User: The target is methylated-DNA--protein-cysteine methyltransferase.

Target sequence: MDGSCIRCYDSPLGRLIITADDIGITEVCFGDGDDVPETDSNPHIDDAIGWLDTYFDGSEPENTVSLHMIGTDFQMSVWDELLKIPYGHTTTYGEIAERIAKMRGIEHMSAQAVGNAIGRNPVAVIVPCHRVIGKDGSMTGYAGGIDRKVGLLRIEGILSE

Starting minibinder: SKHYNPEDDEKAERLINEAYATADEVEADMKSLPLDEELKNYFVSQVNGIFDALSEIEREYPYISRYLKRRISRLQIRLDRMLDYIARQ

Here is the predicted structure of the unmutated complex.
């Protein structure tokens, strides 16, 4: 989209690239070392930066950030469930799969199907896919890498130092 | 080793081709019938099985070529859409 805005944000866990259009944030991803041609900001990016400042200071952000996420209906359903996971809490791939199965009126949904949708979350940190862990406590599957997932969970007080 | 291995590509490609063939059969079957609740659950179970097979390929062959990783990703998006189709019936 020609109206897209792009800004970089230096977090303690690495550089984030924030992309928005006039509707909302379309992407937040880790992108260390890339030459990103930054644009003028927009109000959605300004809101996201304020949100991230509070988050990385170790506090739960209270403001909302307008999101413009694009995906399949299944992906959108899973990403909506991610947004419901409270700050400082975790859930499992299986628990999300159970909620999706109930919403769709089916008996079972694969945790792997849900895991694939979670891994395609376009808006890192703000949409909290890092709060989803394996039933055995495993932390595989985070797009930013396990070190960043552990870092995010430590910021929220879920994991100790 | 954590490095690309071309023998792994050949093994993974065979398994990926089988997953595509299974998806073709499941999609054809589920679109050929009206779906009641029992059939919806049956076809979701078949789609779940394909997701599980792809997850196993990724676990067994983490360093396969970018081409094969892209093929897996495309099938996963197709499987999402098959789940959406079933949900709308």

All structures and binding effects discussed here are computed, not measured.

What happens when binder Asn48 to Phe and Asp84 to Tyr are made together?

Reply: Predicted binding is weaker. Asn48, on binder helix 2, hydrogen bonds to the backbone of target Ser110. Asp84, on helix 3, hydrogen bonds to the backbones of target Asp73 and Phe74 and forms a salt bridge with Arg104. Bulky rings probably cannot replace these polar links, but the variant has no reliable modelled placement, and the two effects cannot be separated.

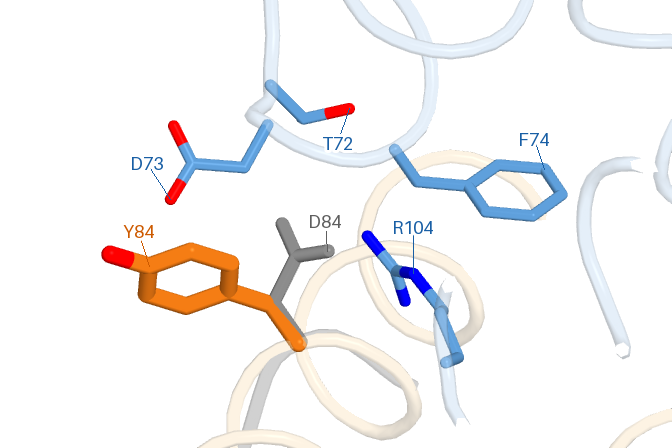
Asp84 to Tyr laid onto the earlier pose, with the old side chain gray, the new one orange, and target Thr72, Asp73, Phe74 and Arg104 blue. Dashes in these pictures mark polar contacts in a single prediction; the discussion ignores those that don't recur across predictions.

User: What about binder Glu58 to Val?

Reply: It is computed to be unfavorable relative to the parent sequence, meaning the best design so far, here the starting one. Glu58, on helix 2, has no consistent target partner, and the variant's placement is uncertain, so the contacts do not explain the result.

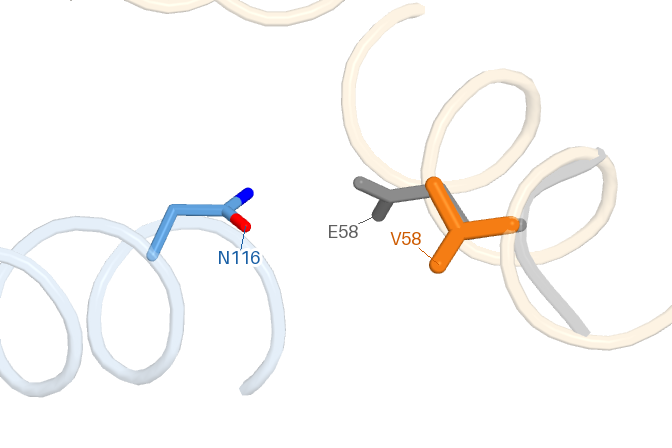
Glu58 to Val overlaid on the parent pose, with target Asn116.

User: And binder Asp84 to Thr?

Reply: The predicted effect is negative. No dependable complex emerges, but threonine lacks the charge that pairs with target Arg104, and its branched side chain may miss the backbone hydrogen bonds. Those interactions seem to outweigh any repulsion between binder Asp84 and nearby target Asp73.

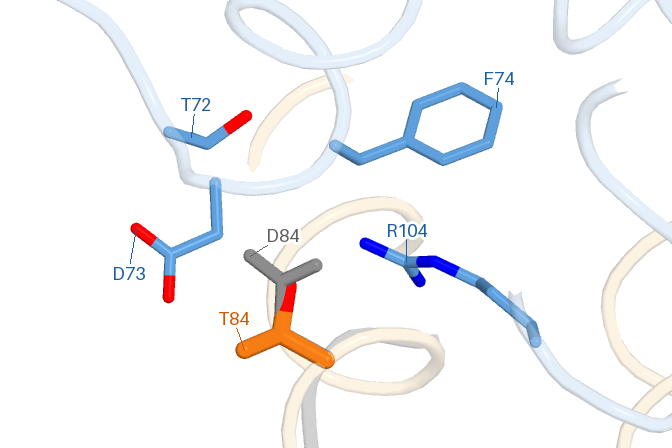
Asp84 to Thr overlaid on the parent pose, with target Thr72, Asp73, Phe74 and Arg104.

User: How does the binder fare with Asn41 to Thr plus Arg88 to Tyr?

Reply: It is predicted to bind worse. Asn41, on helix 2, rests against target Ile106 and Glu107 and hydrogen bonds to the latter's backbone. Arg88, on helix 3, forms a salt bridge with target Asp73. Threonine has less reach and tyrosine no positive charge, so either could be responsible, though the new contacts are unresolved.

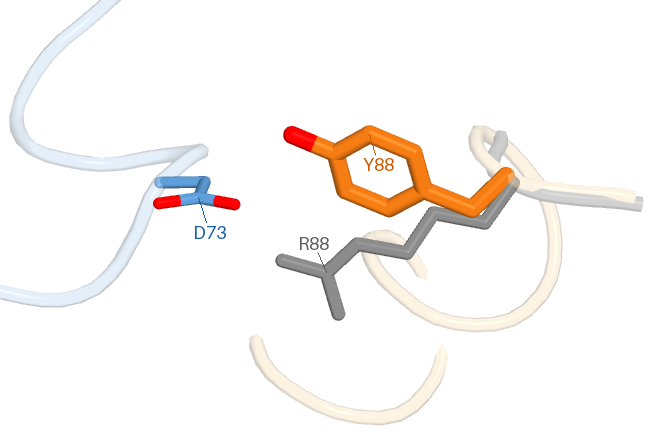
Arg88 to Tyr overlaid on the parent pose, with target Asp73.

User: What does binder Ser55 to Thr do?

Reply: This substitution is predicted to be deleterious. Ser55, on helix 2, lies against target Gln112. The extra methyl group may crowd that spot, although the variant cannot be positioned well enough to tell.

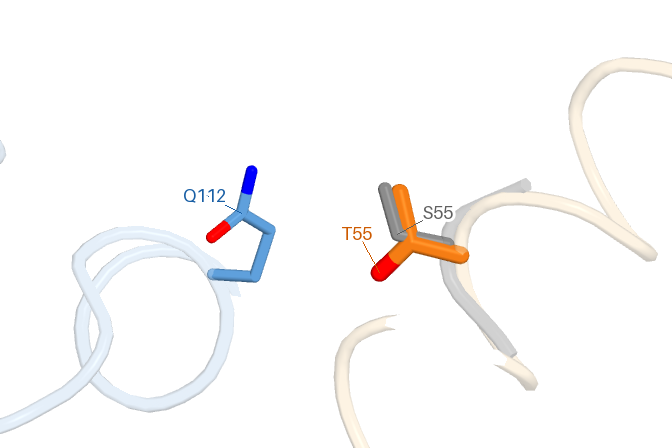
Ser55 to Thr, with target Gln112.

User: And Ser55 to Gly at the same position?

Reply: Predicted binding is stronger, and this variant becomes the parent sequence. Gly55 only grazes target Gln112, while binder Arg59 gains a hydrogen bond to that residue and binder Phe51 loses contact with target Asn116. Glycine usually costs helix stability, but the threonine and glycine results together suggest that room matters here, perhaps letting Gln112 meet Arg59.

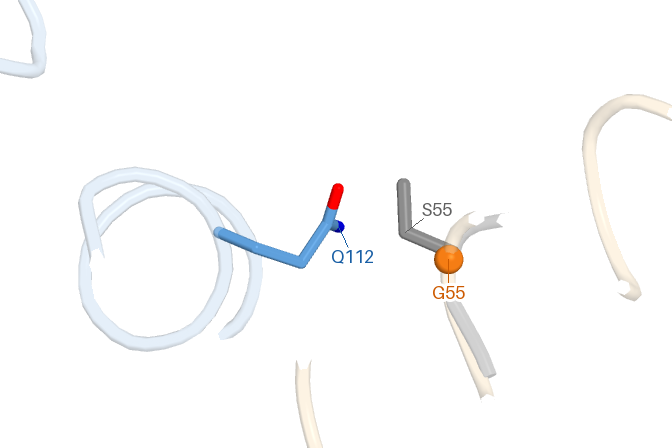
Ser55 to Gly, with target Gln112.

User: What follows from binder Asp84 to Lys?

Reply: The variant is predicted to bind far worse. Its bound arrangement is uncertain, but lysine puts a positive charge where aspartate pairs with target Arg104, and it cannot accept hydrogen bonds from the backbone of target Asp73 and Phe74. Any attraction to the Asp73 side chain apparently fails to compensate.

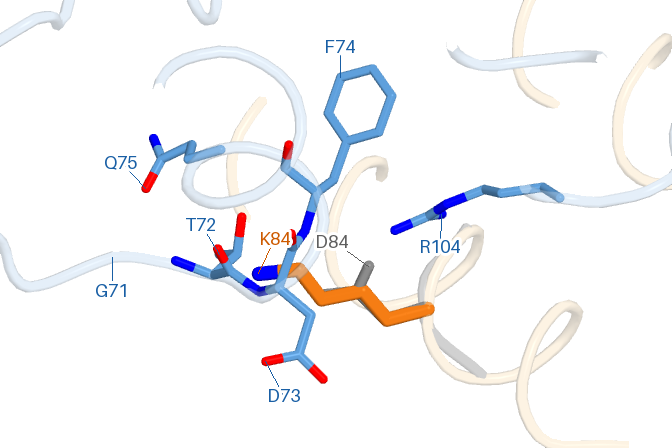
Asp84 to Lys overlaid on the parent pose, with target Gly71, Thr72, Asp73, Phe74, Gln75 and Arg104.

User: Suppose the binder takes Phe51 to Leu and Asp52 to Phe?

Reply: The pair is computed to be strongly unfavorable. In the parent sequence, these helix 2 neighbors divide the work: Phe51 sits against target Ala113, and Asp52 hydrogen bonds to target Ser110. The variant yields no trustworthy complex. Poorer packing at 51, a bulky nonpolar ring at 52, or both could account for the drop.

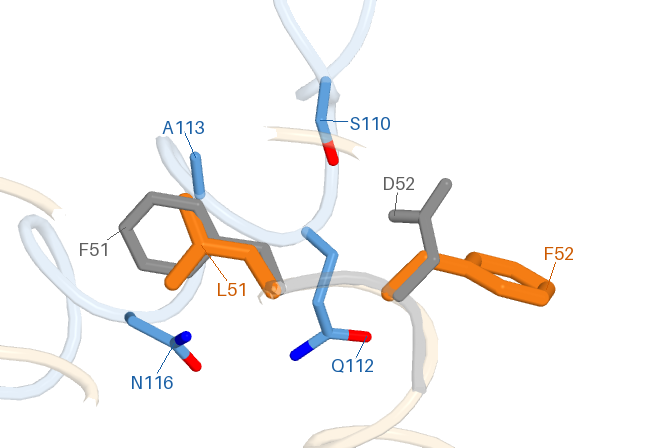
Phe51 to Leu and Asp52 to Phe overlaid on the parent pose, with target Ser110, Gln112, Ala113 and Asn116.

User: How about binder Leu83 to Asn?

Reply: Predicted binding is weaker. Leu83, on helix 3, nestles against target Phe74 and Met109. Asparagine keeps the hydrogen bond from its backbone to target Arg104 but loses both nonpolar contacts. Elsewhere, the backbone of binder Ser73 gains a hydrogen bond to target Arg120, and binder Asn48 loses contact with Met109. A small polar side chain seems poorly suited to this hydrophobic patch.

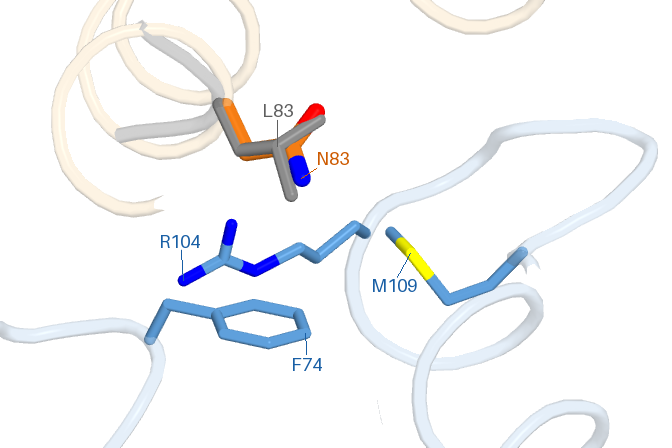
Leu83 to Asn, with target Phe74, Arg104 and Met109.

User: What is the effect of binder Gln76 to Lys?

Reply: The predicted effect is strongly negative. Gln76, on helix 3, hydrogen bonds to target Arg120. Lysine cannot accept that bond and would bring two positive charges together. This is a plausible cause, though the variant has no reliable placement to confirm it.

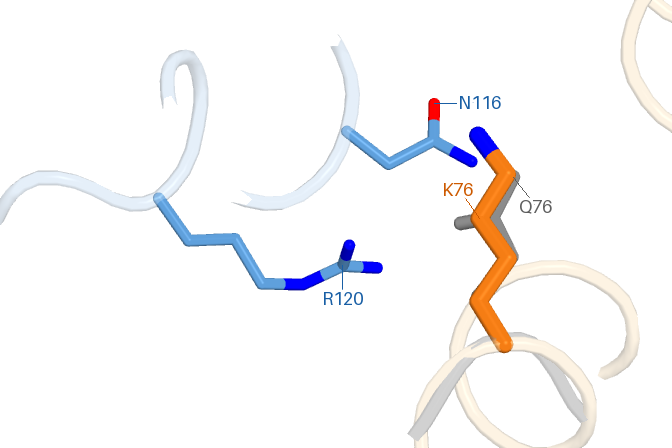
Gln76 to Lys overlaid on the parent pose, with target Asn116 and Arg120.

User: And binder Leu83 to Trp combined with Arg88 to Asn?

Reply: The combination is predicted to be highly deleterious. Tryptophan may be too large for leucine's place against target Phe74 and Met109, while asparagine cannot keep the salt bridge to target Asp73. The new contacts are uncertain, and neither substitution can be blamed alone.

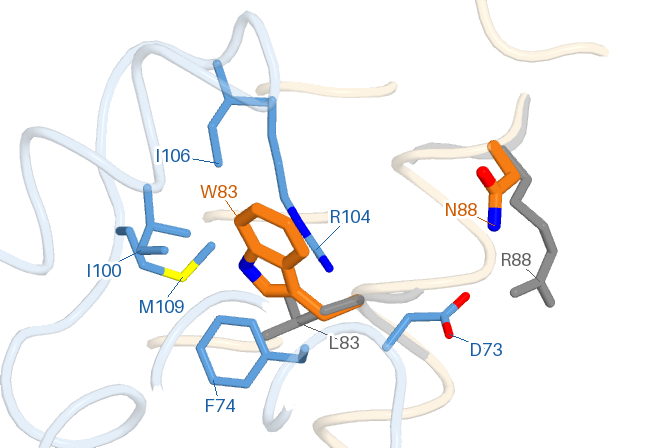
Leu83 to Trp and Arg88 to Asn overlaid on the parent pose, with target Asp73, Phe74, Ile100, Arg104, Ile106 and Met109.

User: What about binder Leu83 to Tyr?

Reply: This variant is predicted to bind better, so Tyr83 joins Gly55 in the parent sequence. Tyrosine keeps leucine's contacts with target Phe74 and Met109, extends to Ala113, and hydrogen bonds to the backbone of Ser110. The ring appears to cover the hydrophobic patch while carrying its hydroxyl to a polar partner at the edge.

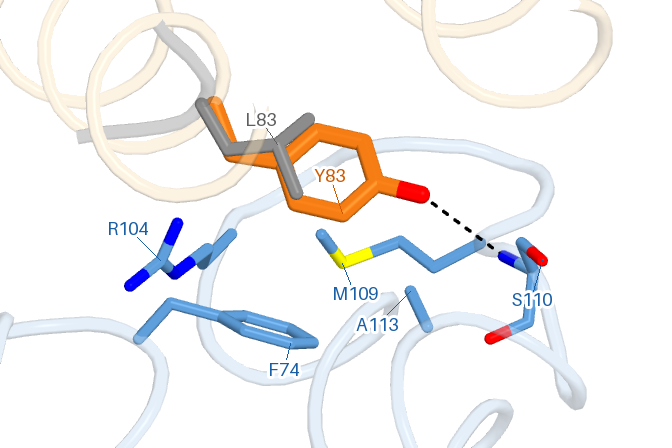
Leu83 to Tyr, with target Phe74, Arg104, Met109, Ser110 and Ala113.

User: How does binder Asn48 to Asp compare?

Reply: Predicted binding is much weaker. Asn48 hydrogen bonds to the backbones of target His108 and Ser110 and touches Met109 and Ser110. Aspartate keeps the Ser110 contacts, but bonds to the His108 side chain instead of its backbone and loses Met109. Binder Tyr83 also loses its bond to Ser110, although binder Phe51 regains target Asn116. Asparagine's amide can both donate and accept hydrogen bonds, whereas aspartate only accepts, which probably mismatches this loop's backbone.

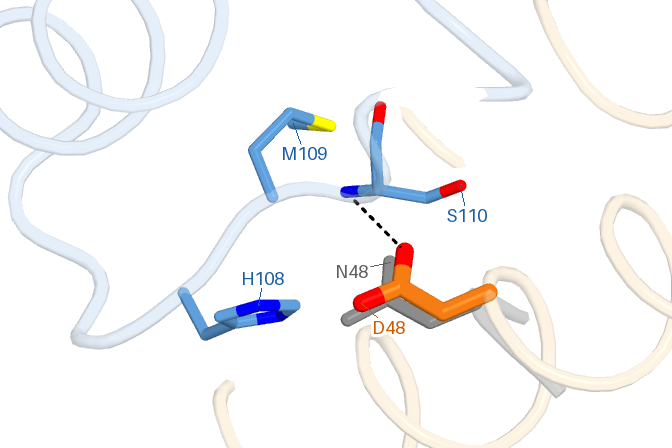
Asn48 to Asp, with target His108, Met109 and Ser110.

User: What happens with binder Glu37 to Gln and Tyr42 to Lys?

Reply: The predicted effect is strongly positive, and both helix 2 substitutions enter the parent sequence. Glu37 scarcely reaches target Gly105, whereas Gln37 hydrogen bonds to its backbone, plausibly because the amide supplies a donor. Position 42 has no lasting target contact before or after. Binder Phe51 also gains contact with target Ser110, while binder Asn41 loses target Ile106. The new bond is an appealing explanation, but neither substitution is tested alone.

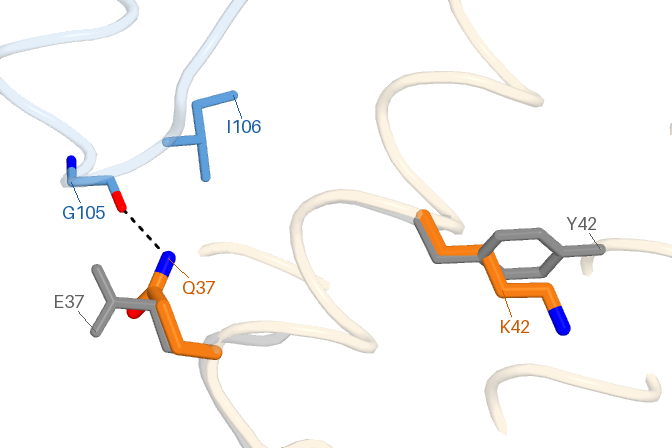
Glu37 to Gln and Tyr42 to Lys, with target Gly105 and Ile106.

User: And binder Arg81 to Lys?

Reply: It is predicted to be neutral, so the parent sequence keeps Arg81. On helix 3, arginine just brushes target Thr72, while lysine settles against it. The charge is unchanged, and the closer contact seems to add little.

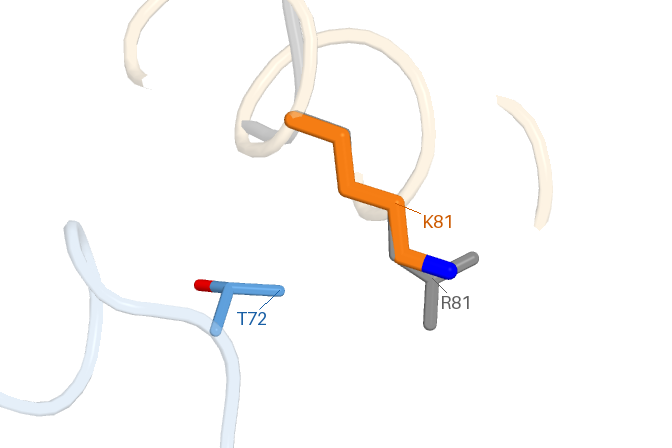
Arg81 to Lys, with target Thr72.

User: What does binder Ser73 to Asp do?

Reply: Predicted binding is about the same, and the substitution is not kept. This helix 3 position trades a hydrogen bond to target Arg120 for a salt bridge, while binder Phe51 loses contact with target Ser110. That loss, or the cost of stripping water from the charges, may offset the new attraction.

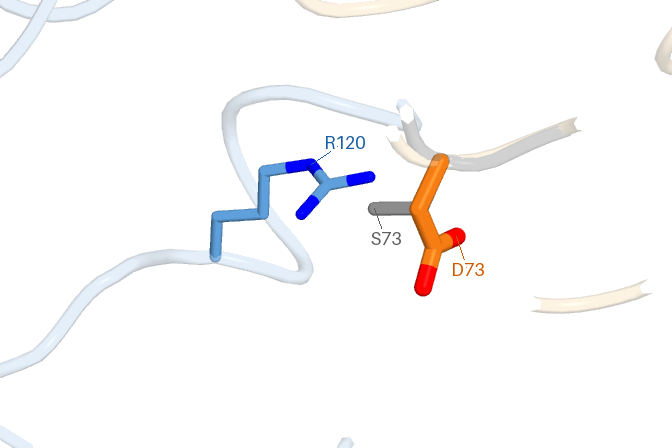
Binder Ser73 to Asp, with target Arg120.

User: And binder Ser73 to Glu?

Reply: The predicted effect is neutral, and serine stays. Glutamate makes only glancing contact with target Arg120 in place of serine's hydrogen bond. Since serine, aspartate and glutamate fare alike, this contact probably contributes little.

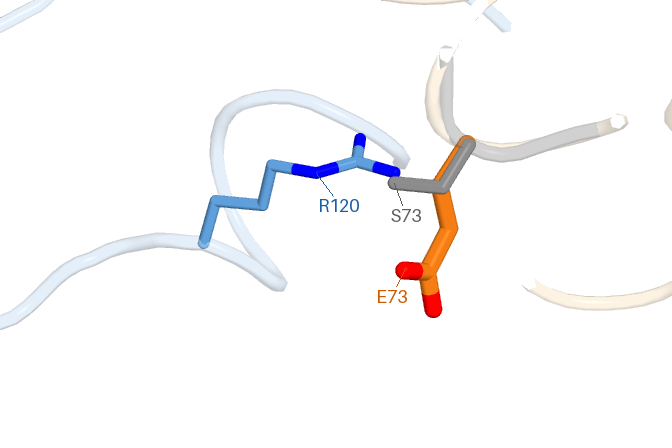
Binder Ser73 to Glu, with target Arg120.

User: Which design ranks highest overall, and what does this target want from a binder?

Reply: The best carries Glu37 to Gln, Tyr42 to Lys, Ser55 to Gly and Leu83 to Tyr. It is predicted to bind far better than the starting design, and its interface is modelled with confidence.

Its sequence: SKHYNPEDDEKAERLINEAYATADEVEADMKSLPLDQELKNKFVSQVNGIFDALGEIEREYPYISRYLKRRISRLQIRLDRMYDYIARQ

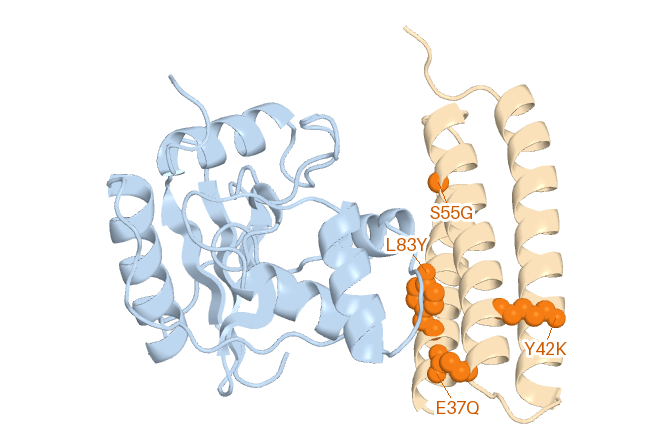
The whole final complex, with the target pale blue, the binder pale orange, and side chains that differ from the start as orange spheres.

On binder helix 2, the predictions favor neutral amides facing the backbone of the target loop from Gly105 to Ser110. The case is clearest for Asn48, since the evidence for Asn41, and for Gln37 alongside Lys42, comes from paired substitutions. Glycine is preferred at 55, beside target Gln112. Binder Phe51 and Asp52 appear worth keeping together for packing and hydrogen bonding.

On helix 3, they favor Tyr83, an aromatic ring with a polar tip, against target Phe74 and Met109. They also favor aspartate at 84 for target Arg104 and the nearby backbone, a hydrogen bond acceptor at 76 for target Arg120, and, less certainly, a positive charge at 88 for target Asp73. Binder positions 73 and 81 tolerate the substitutions tried.

The predictions argue against lysine at binder position 76 or 84, aspartate at 48, threonine at 55 or 84, asparagine at 83, and valine at 58. Overall, they favor a binder that covers the target's hydrophobic patch while matching the donors, acceptors and charges around it.